# Side-chain swaps in a minibinder for a pectinesterase inhibitor domain

The surface this binder covers is mostly helical, with aromatic and aliphatic side chains set among polar and charged ones. It belongs to a pectinesterase inhibitor domain-containing protein from Fagales. The binder is a 68-residue minibinder that meets it mainly through helices 1 and 3.

Target sequence: MAFKHYNFFSLVFLATTTILLAGHSHGRAIVMDPNDLCKNADNKQFCQAIVSNLTDPHDAMVSAIHKLVYASKNAKKLALKEGNSEEIDVCIENFEESIDNLKSGLDGLEGHDLPTLNINLSAALTNYVTCDDAFSESGKTNPLAETDAFLEEMASNCLYLSTIIH

Starting binder: MAEEVKKEMSKAFKEYAEKGDDQELAANLKKIRNDAYDKYKKGEISEEEFLKIARLVSIAQSLNLGEE

Predicted complex (target, then binder):
Amino acid sequence: MAFKHYNFFSLVFLATTTILLAGHSHGRAIVMDPNDLCKNADNKQFCQAIVSNLTDPHDAMVSAIHKLVYASKNAKKLALKEGNSEEIDVCIENFEESIDNLKSGLDGLEGHDLPTLNINLSAALTNYVTCDDAFSESGKTNPLAETDAFLEEMASNCLYLSTIIH
Amino acid sequence: MAEEVKKEMSKAFKEYAEKGDDQELAANLKKIRNDAYDKYKKGEISEEEFLKIARLVSIAQSLNLGEE
């Protein structure tokens, strides 16, 4: 499916979040919570699930990166179950690279080097897209298509969070 | 099938965003996988469709990491 070109989770979460935020009042500080880290996120509900109860942008960014590292490790495990192919090898290599890139991004964050953070988050996003592209270029169905879409959404959320760090 | 899974996952993530309950999220995601497995056993979805859902649930469980 064109999940890689059309973020499946982003569409679902955007629709659900919009309805909830527009009509809901009492389960959350609905409307104009000035401390809502996810206020301007493209997929607000997904962002909120990732940041959970954190209110500090730096802490949220650290947590989101750690979750994406863990997700990338799990994606590698899923890829290893798909058997051997050139395309799967590309995915495994790119999931490994994404982990290294995310750790470098975290180092950049800890050193207050936001350009390094942003470059490495973008590199991780590219890693997940490269897994999809390997299958697309070969004309094969990607068994990890939904996995890549989930990782891409998480990486996009990390990039959003990087924009709200001071 | 994809619409039903999308709705159930969206509900699970919405509840998690509201409550922050890791065990509830894990249980809701597991239920999505188990329901898909039952459909696969009934022949309502293919093995490939079930495995896509199972992999998706597996990666979504990553949201439970990092509670400190």

Every structure and outcome here is a computed estimate, plausible but never measured. Each round tests a variant against the template, the best design so far. Swaps are always in the binder, and target residues are always labelled as such.

## 1. F13I

Q: Given the helix 1 swap F13I, would the binder hold the target more firmly?

A: Yes, the predicted hold is firmer. F13 lies against target F13 and F150, whereas I13 meets target F46, and binder L63 gains contact with target A49 and I50. The smaller, branched side chain may let the helices settle better onto this hydrophobic patch. F13I enters the template.

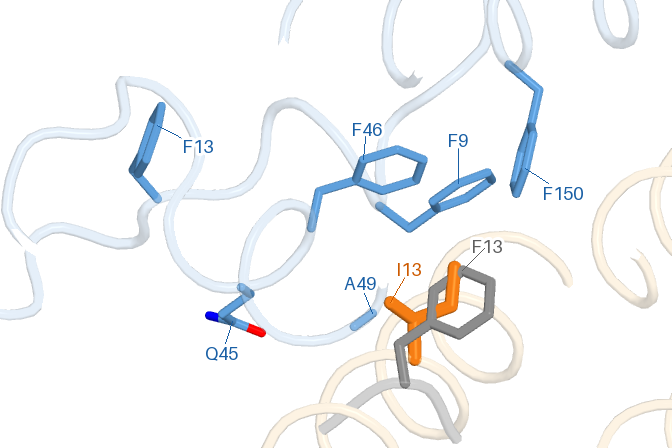
F13I near target F13, F46 and F150, with the old side chain gray, the new one orange and target residues blue. Each close-up shows one of several predicted models, with close polar atoms joined by dashes; only those that persist from model to model count as bonds in the text.

## 2. S58R

Q: Does S58R, in helix 3, outperform the template?

A: No, it is predicted to underperform badly. S58 rests against target L78, while the arginine variant cannot be placed reliably. A long, charged side chain may not fit here.

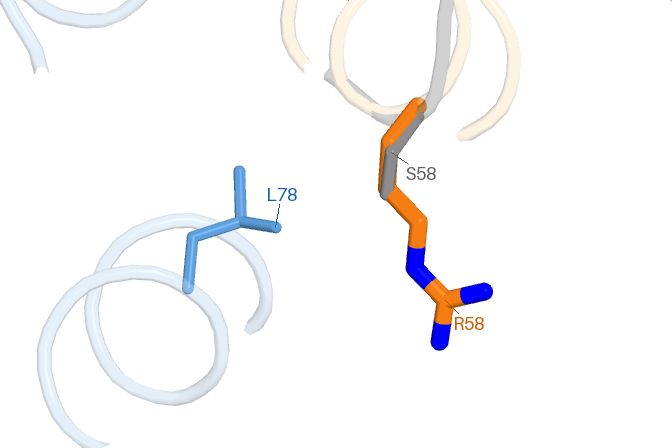
S58R overlaid on the template's pose, beside target L78.

## 3. L65K

Q: Is binding preserved, improved or reduced by L65K, in the loop after helix 3?

A: Sharply reduced, by prediction. L65 touches target H66 and K67, and no dependable binding mode emerges with lysine. Trading a hydrophobic contact for a positive charge beside target K67 is a likely cause.

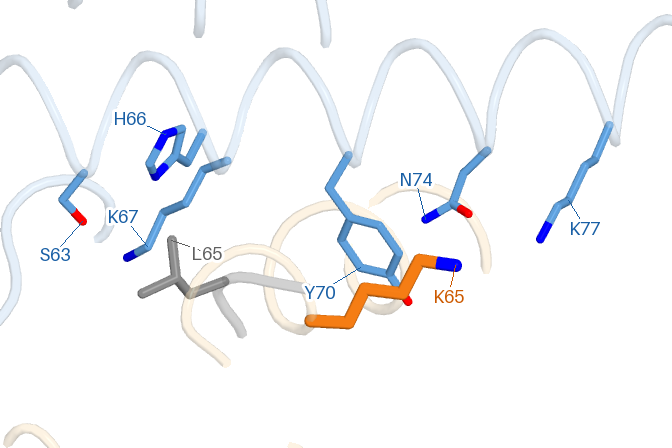
L65K overlaid on the template's pose, near target H66, K67 and Y70.

## 4. K52R

Q: Can K52R, in helix 3, out-bind the template?

A: Yes, it is expected to. K52 only grazes target E146, but R52 forms a salt bridge with it, and binder I59 picks up target L78. The charge is unchanged, so arginine's reach and broad guanidinium group probably make the difference. K52R is carried forward.

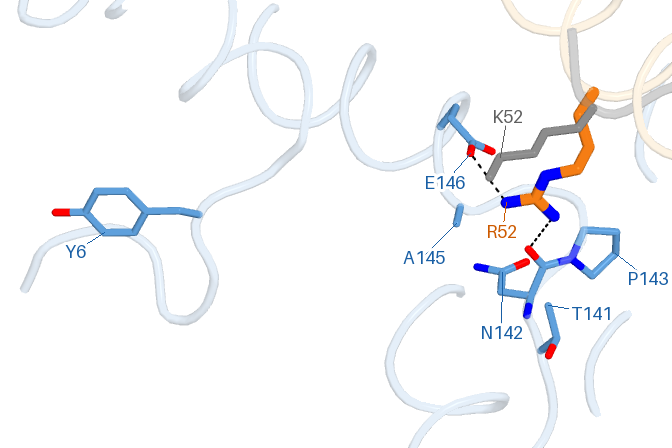
K52R near target P143 and E146.

## 5. I59Y

Q: Is binding better after I59Y, in helix 3, or not?

A: It is not; modelled binding is far worse. I59 nestles among target N74, A75, L78, T147 and F150. The variant finds no convincing placement, suggesting that tyrosine overfills this enclosed spot.

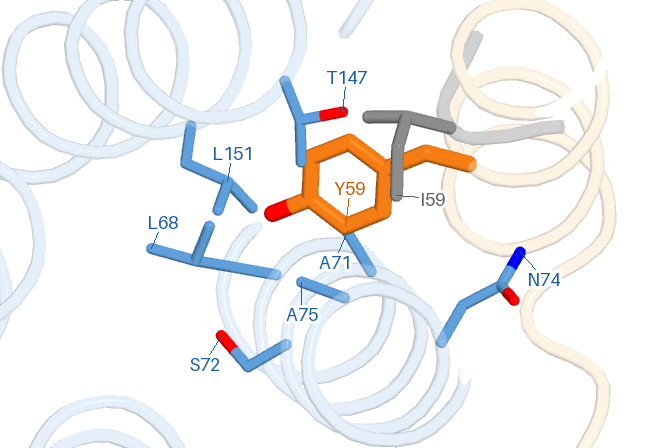
I59Y overlaid on the template's pose, among target N74, A75 and T147.

## 6. R52G

Q: Does R52G make the binder stick better?

A: No, predicted binding is much weaker. Glycine loses the salt bridge to target E146 and makes no lasting contact, although binder S58 now touches target L78. The missing charge pair probably matters, and glycine may also loosen the helix.

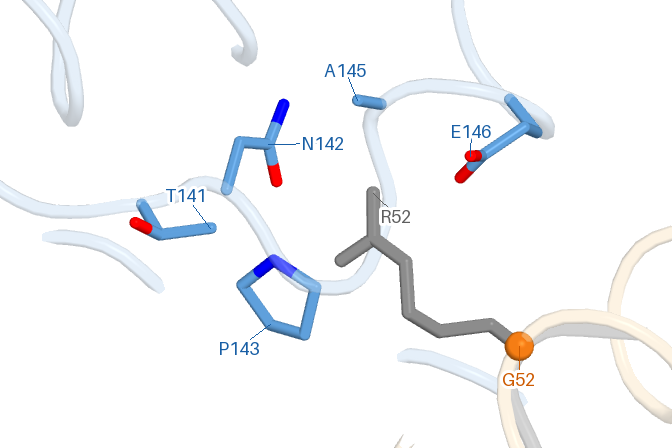
R52G near target P143, A145 and E146.

## 7. R55L

Q: With R55L in helix 3, would the binder grip more firmly?

A: No, far less firmly, according to the prediction. R55 leans on target L78, forms a salt bridge with target E82 and hydrogen-bonds to the backbone of target P143. Leucine can make neither polar interaction, which may be why the variant has no trustworthy pose.

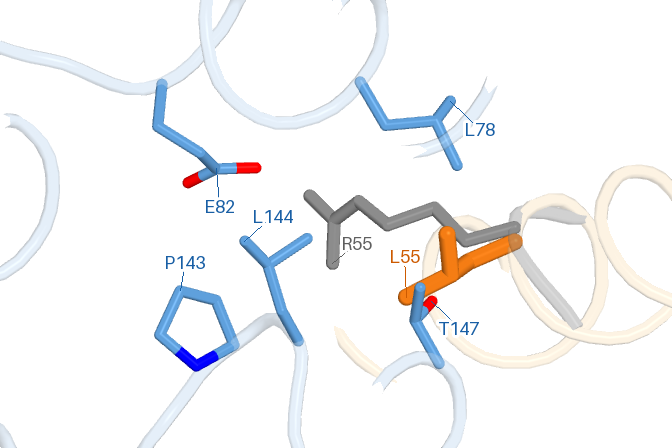
R55L overlaid on the template's pose, near target L78, E82 and P143.

## 8. R52Y

Q: Does the R52Y variant outperform the template?

A: No, its computed binding is far poorer, and its position on the target is uncertain. Tyrosine cannot replace the salt bridge to target E146. Together with R52G, this suggests that the position needs positive charge and that bulk is no substitute.

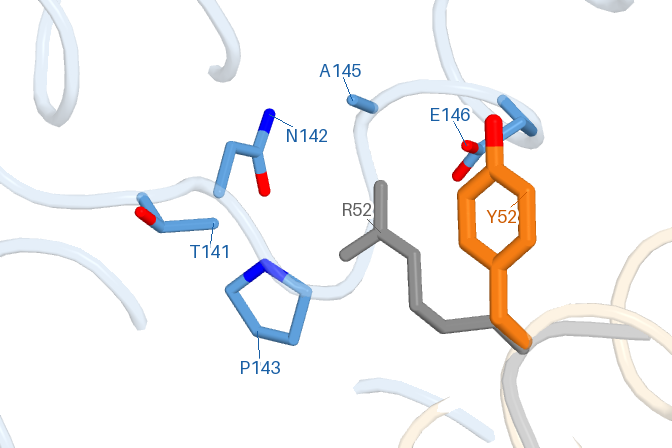
R52Y overlaid on the template's pose, near target P143 and E146.

## 9. S62Y

Q: Does S62Y, in helix 3, preserve, improve or reduce binding?

A: It greatly reduces predicted binding. S62 sits against target A71, and the variant yields no reliable complex. The helices presumably approach too closely here to admit a ring.

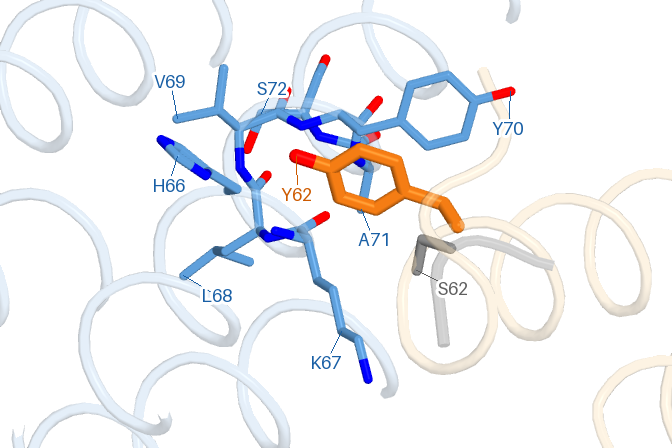
S62Y overlaid on the template's pose, near target K67, Y70 and A71.

## 10. Y16F and I59T

Q: Can a variant with Y16F in helix 1 and I59T in helix 3 out-bind the template?

A: Yes, in the prediction it can. F16 sheds a hydroxyl and keeps the contact with target A49. T59 gives up isoleucine's contacts with target N74, A75 and L78, stays against target T147 and F150, and adds a hydrogen bond to target T147. That bond may help, but neither swap is tested alone, so neither can take the credit. Both join the template.

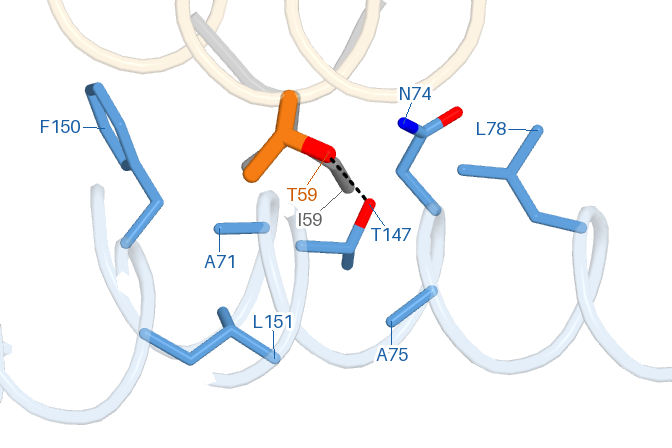
I59T among target N74, L78, T147 and F150.

## 11. S58H

Q: Is binding better after S58H, or not?

A: No, it is predicted to be far worse. In this template S58 hydrogen-bonds to target N74. The variant has no well-defined placement, perhaps because the imidazole ring is too large to keep that geometry.

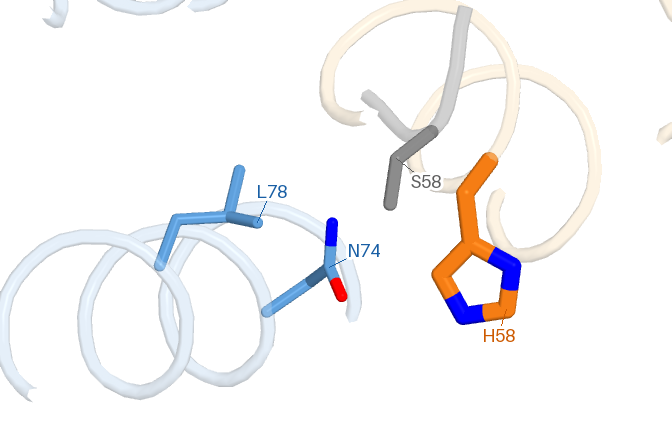
S58H overlaid on the template's pose, beside target N74 and L78.

## 12. S58W

Q: Does S58W help the binder stick?

A: No, expected binding falls steeply. Tryptophan removes the hydroxyl that bonds to target N74, and again no credible pose results. Three chemically different, larger residues all fare badly here, which points to limited room.

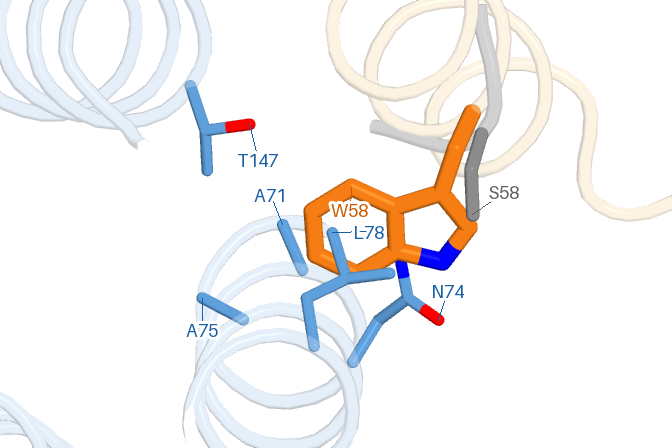
S58W overlaid on the template's pose, near target N74, A75 and L78.

## 13. A2M

Q: With A2M at the start of helix 1, would the binder hold on more firmly?

A: Yes, the modelled hold is firmer. A2 has no consistent contact, while M2 lies against target E146 and binder M1 loses its contact there. Methionine may cover the glutamate's nonpolar stem better from position 2, though this exchange does not clearly explain the gain. A2M enters the template.

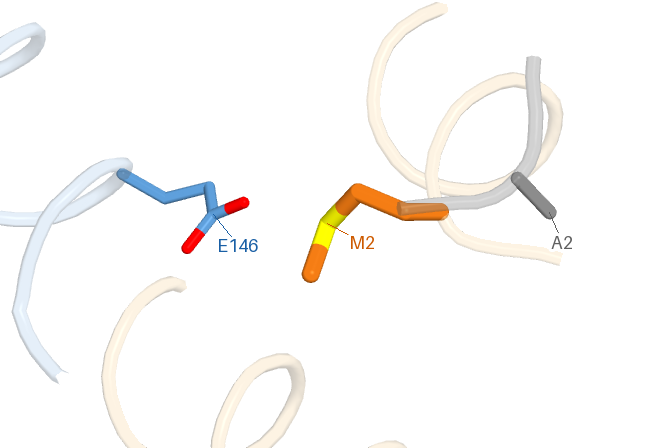
A2M beside target E146.

## 14. E68D

Q: Does E68D, at the binder's C-terminus, outperform the template?

A: No, the two are predicted to perform alike. E68 merely brushes target Y70, and the shorter D68 makes no sustained contact, so little seems to be at stake. The template keeps E68.

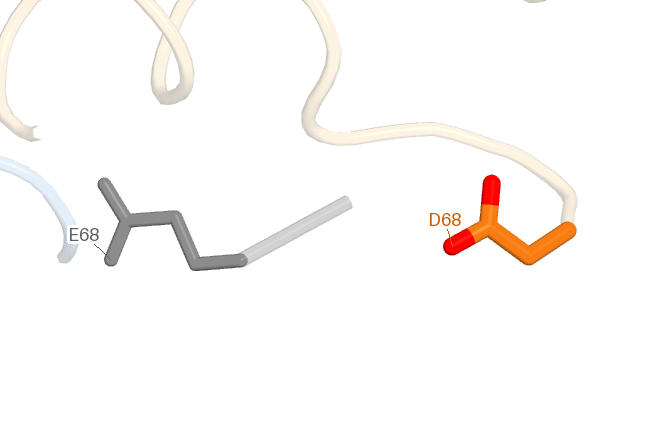
E68D with the old binder overlaid on the new pose and no target residue close enough to draw.

## 15. M2R and E18H

Q: Is binding preserved, improved or reduced by M2R with E18H, both in helix 1?

A: Heavily reduced, as computed. In the template, M2 contacts target E146 and E18 skims target Q45. The variant cannot be positioned with confidence, so contacts offer no explanation and neither swap can be singled out.

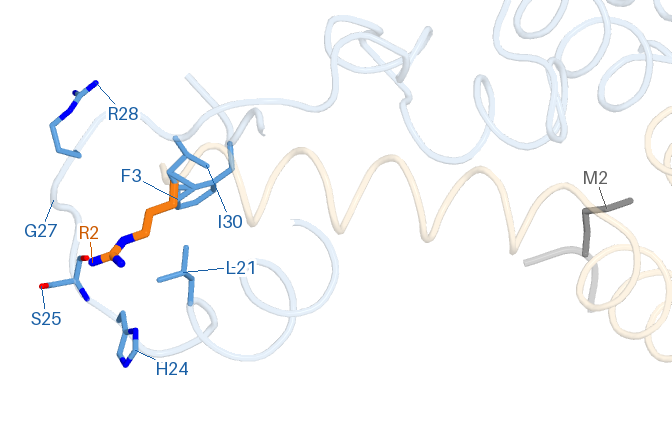
M2R overlaid on the template's pose, near target F3, H24 and R28.

## 16. L56A

Q: Can L56A, in helix 3, out-bind the template?

A: No, it is predicted to fall far short. L56 presses against target E146 and F150, whereas A56 hardly reaches target E146 and T147. Binder I13 also loses target F46, although binder S62 gains target Y70. Shortening the leucine probably leaves a gap beside target F150.

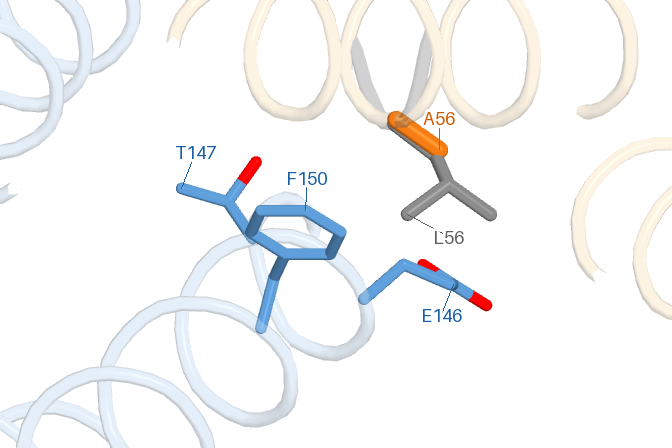
L56A near target E146, T147 and F150.

## 17. I13L

Q: Is binding better after I13L, or not?

A: It is not; predicted binding is worse. I13 now touches target F46 and F150, while L13 keeps only the former. Binder S62 gains target Y70. The two side chains are isomers, so shape probably matters, with isoleucine's branching near the backbone suiting the patch better than leucine or phenylalanine.

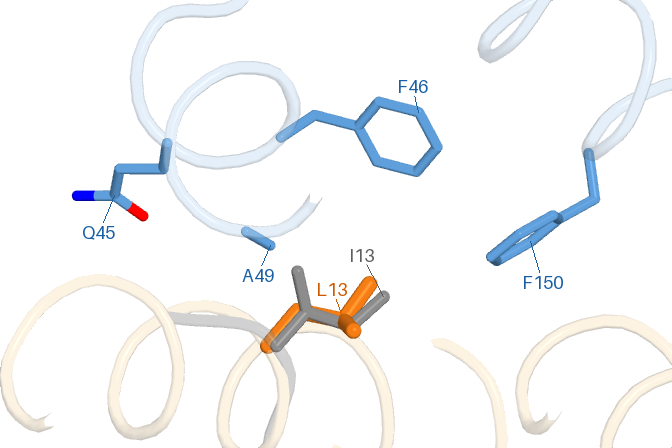
I13L near target F46, A49 and F150.

## 18. K14Y

Q: Does K14Y, in helix 1, make the binder stick better?

A: No, modelled binding stays roughly level. Y14 keeps lysine's contact with target Q45, reaches target T16 and hydrogen-bonds to target T17, but binder I13 loses target F46. Gains and losses may cancel. The template keeps K14.

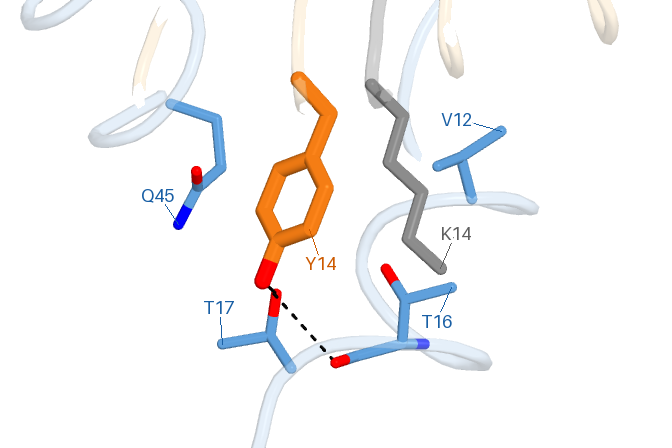
K14Y near target T16, T17 and Q45.

## What this target wants

The best design in the series comes from round 13 and carries A2M, F13I, Y16F, K52R and I59T. Its predicted binding ranks far above the start, and its interface is modelled with confidence.

Final binder: MMEEVKKEMSKAIKEFAEKGDDQELAANLKKIRNDAYDKYKKGEISEEEFLRIARLVSTAQSLNLGEE

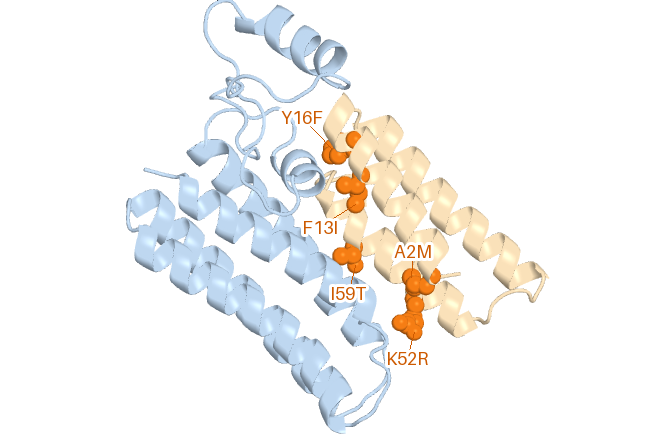
The final complex, with the target pale blue, the binder pale orange and side chains that differ from the start as orange spheres.

The predictions favor hydrophobic cover for target F46 and F150, with isoleucine at binder position 13 and leucine at 56. Binder A60 and L63 also touch target F150 but are never varied. Leucine is preferred to lysine at 65, near target K67 and Y70.

At the acidic edge, they favor arginine at 52 for target E146 and at 55 for target E82 and the backbone of target P143, along with methionine at 2. Binder T59, bonded to target T147, and F16, against target A49, are supported only as a pair.

They argue against bulky replacements for the serines at 58 and 62, tyrosine at 59, trimming L56 and removing the positive charge at 52 or 55. Positions 14 and 68 tolerate the swaps tried, with no predicted gain.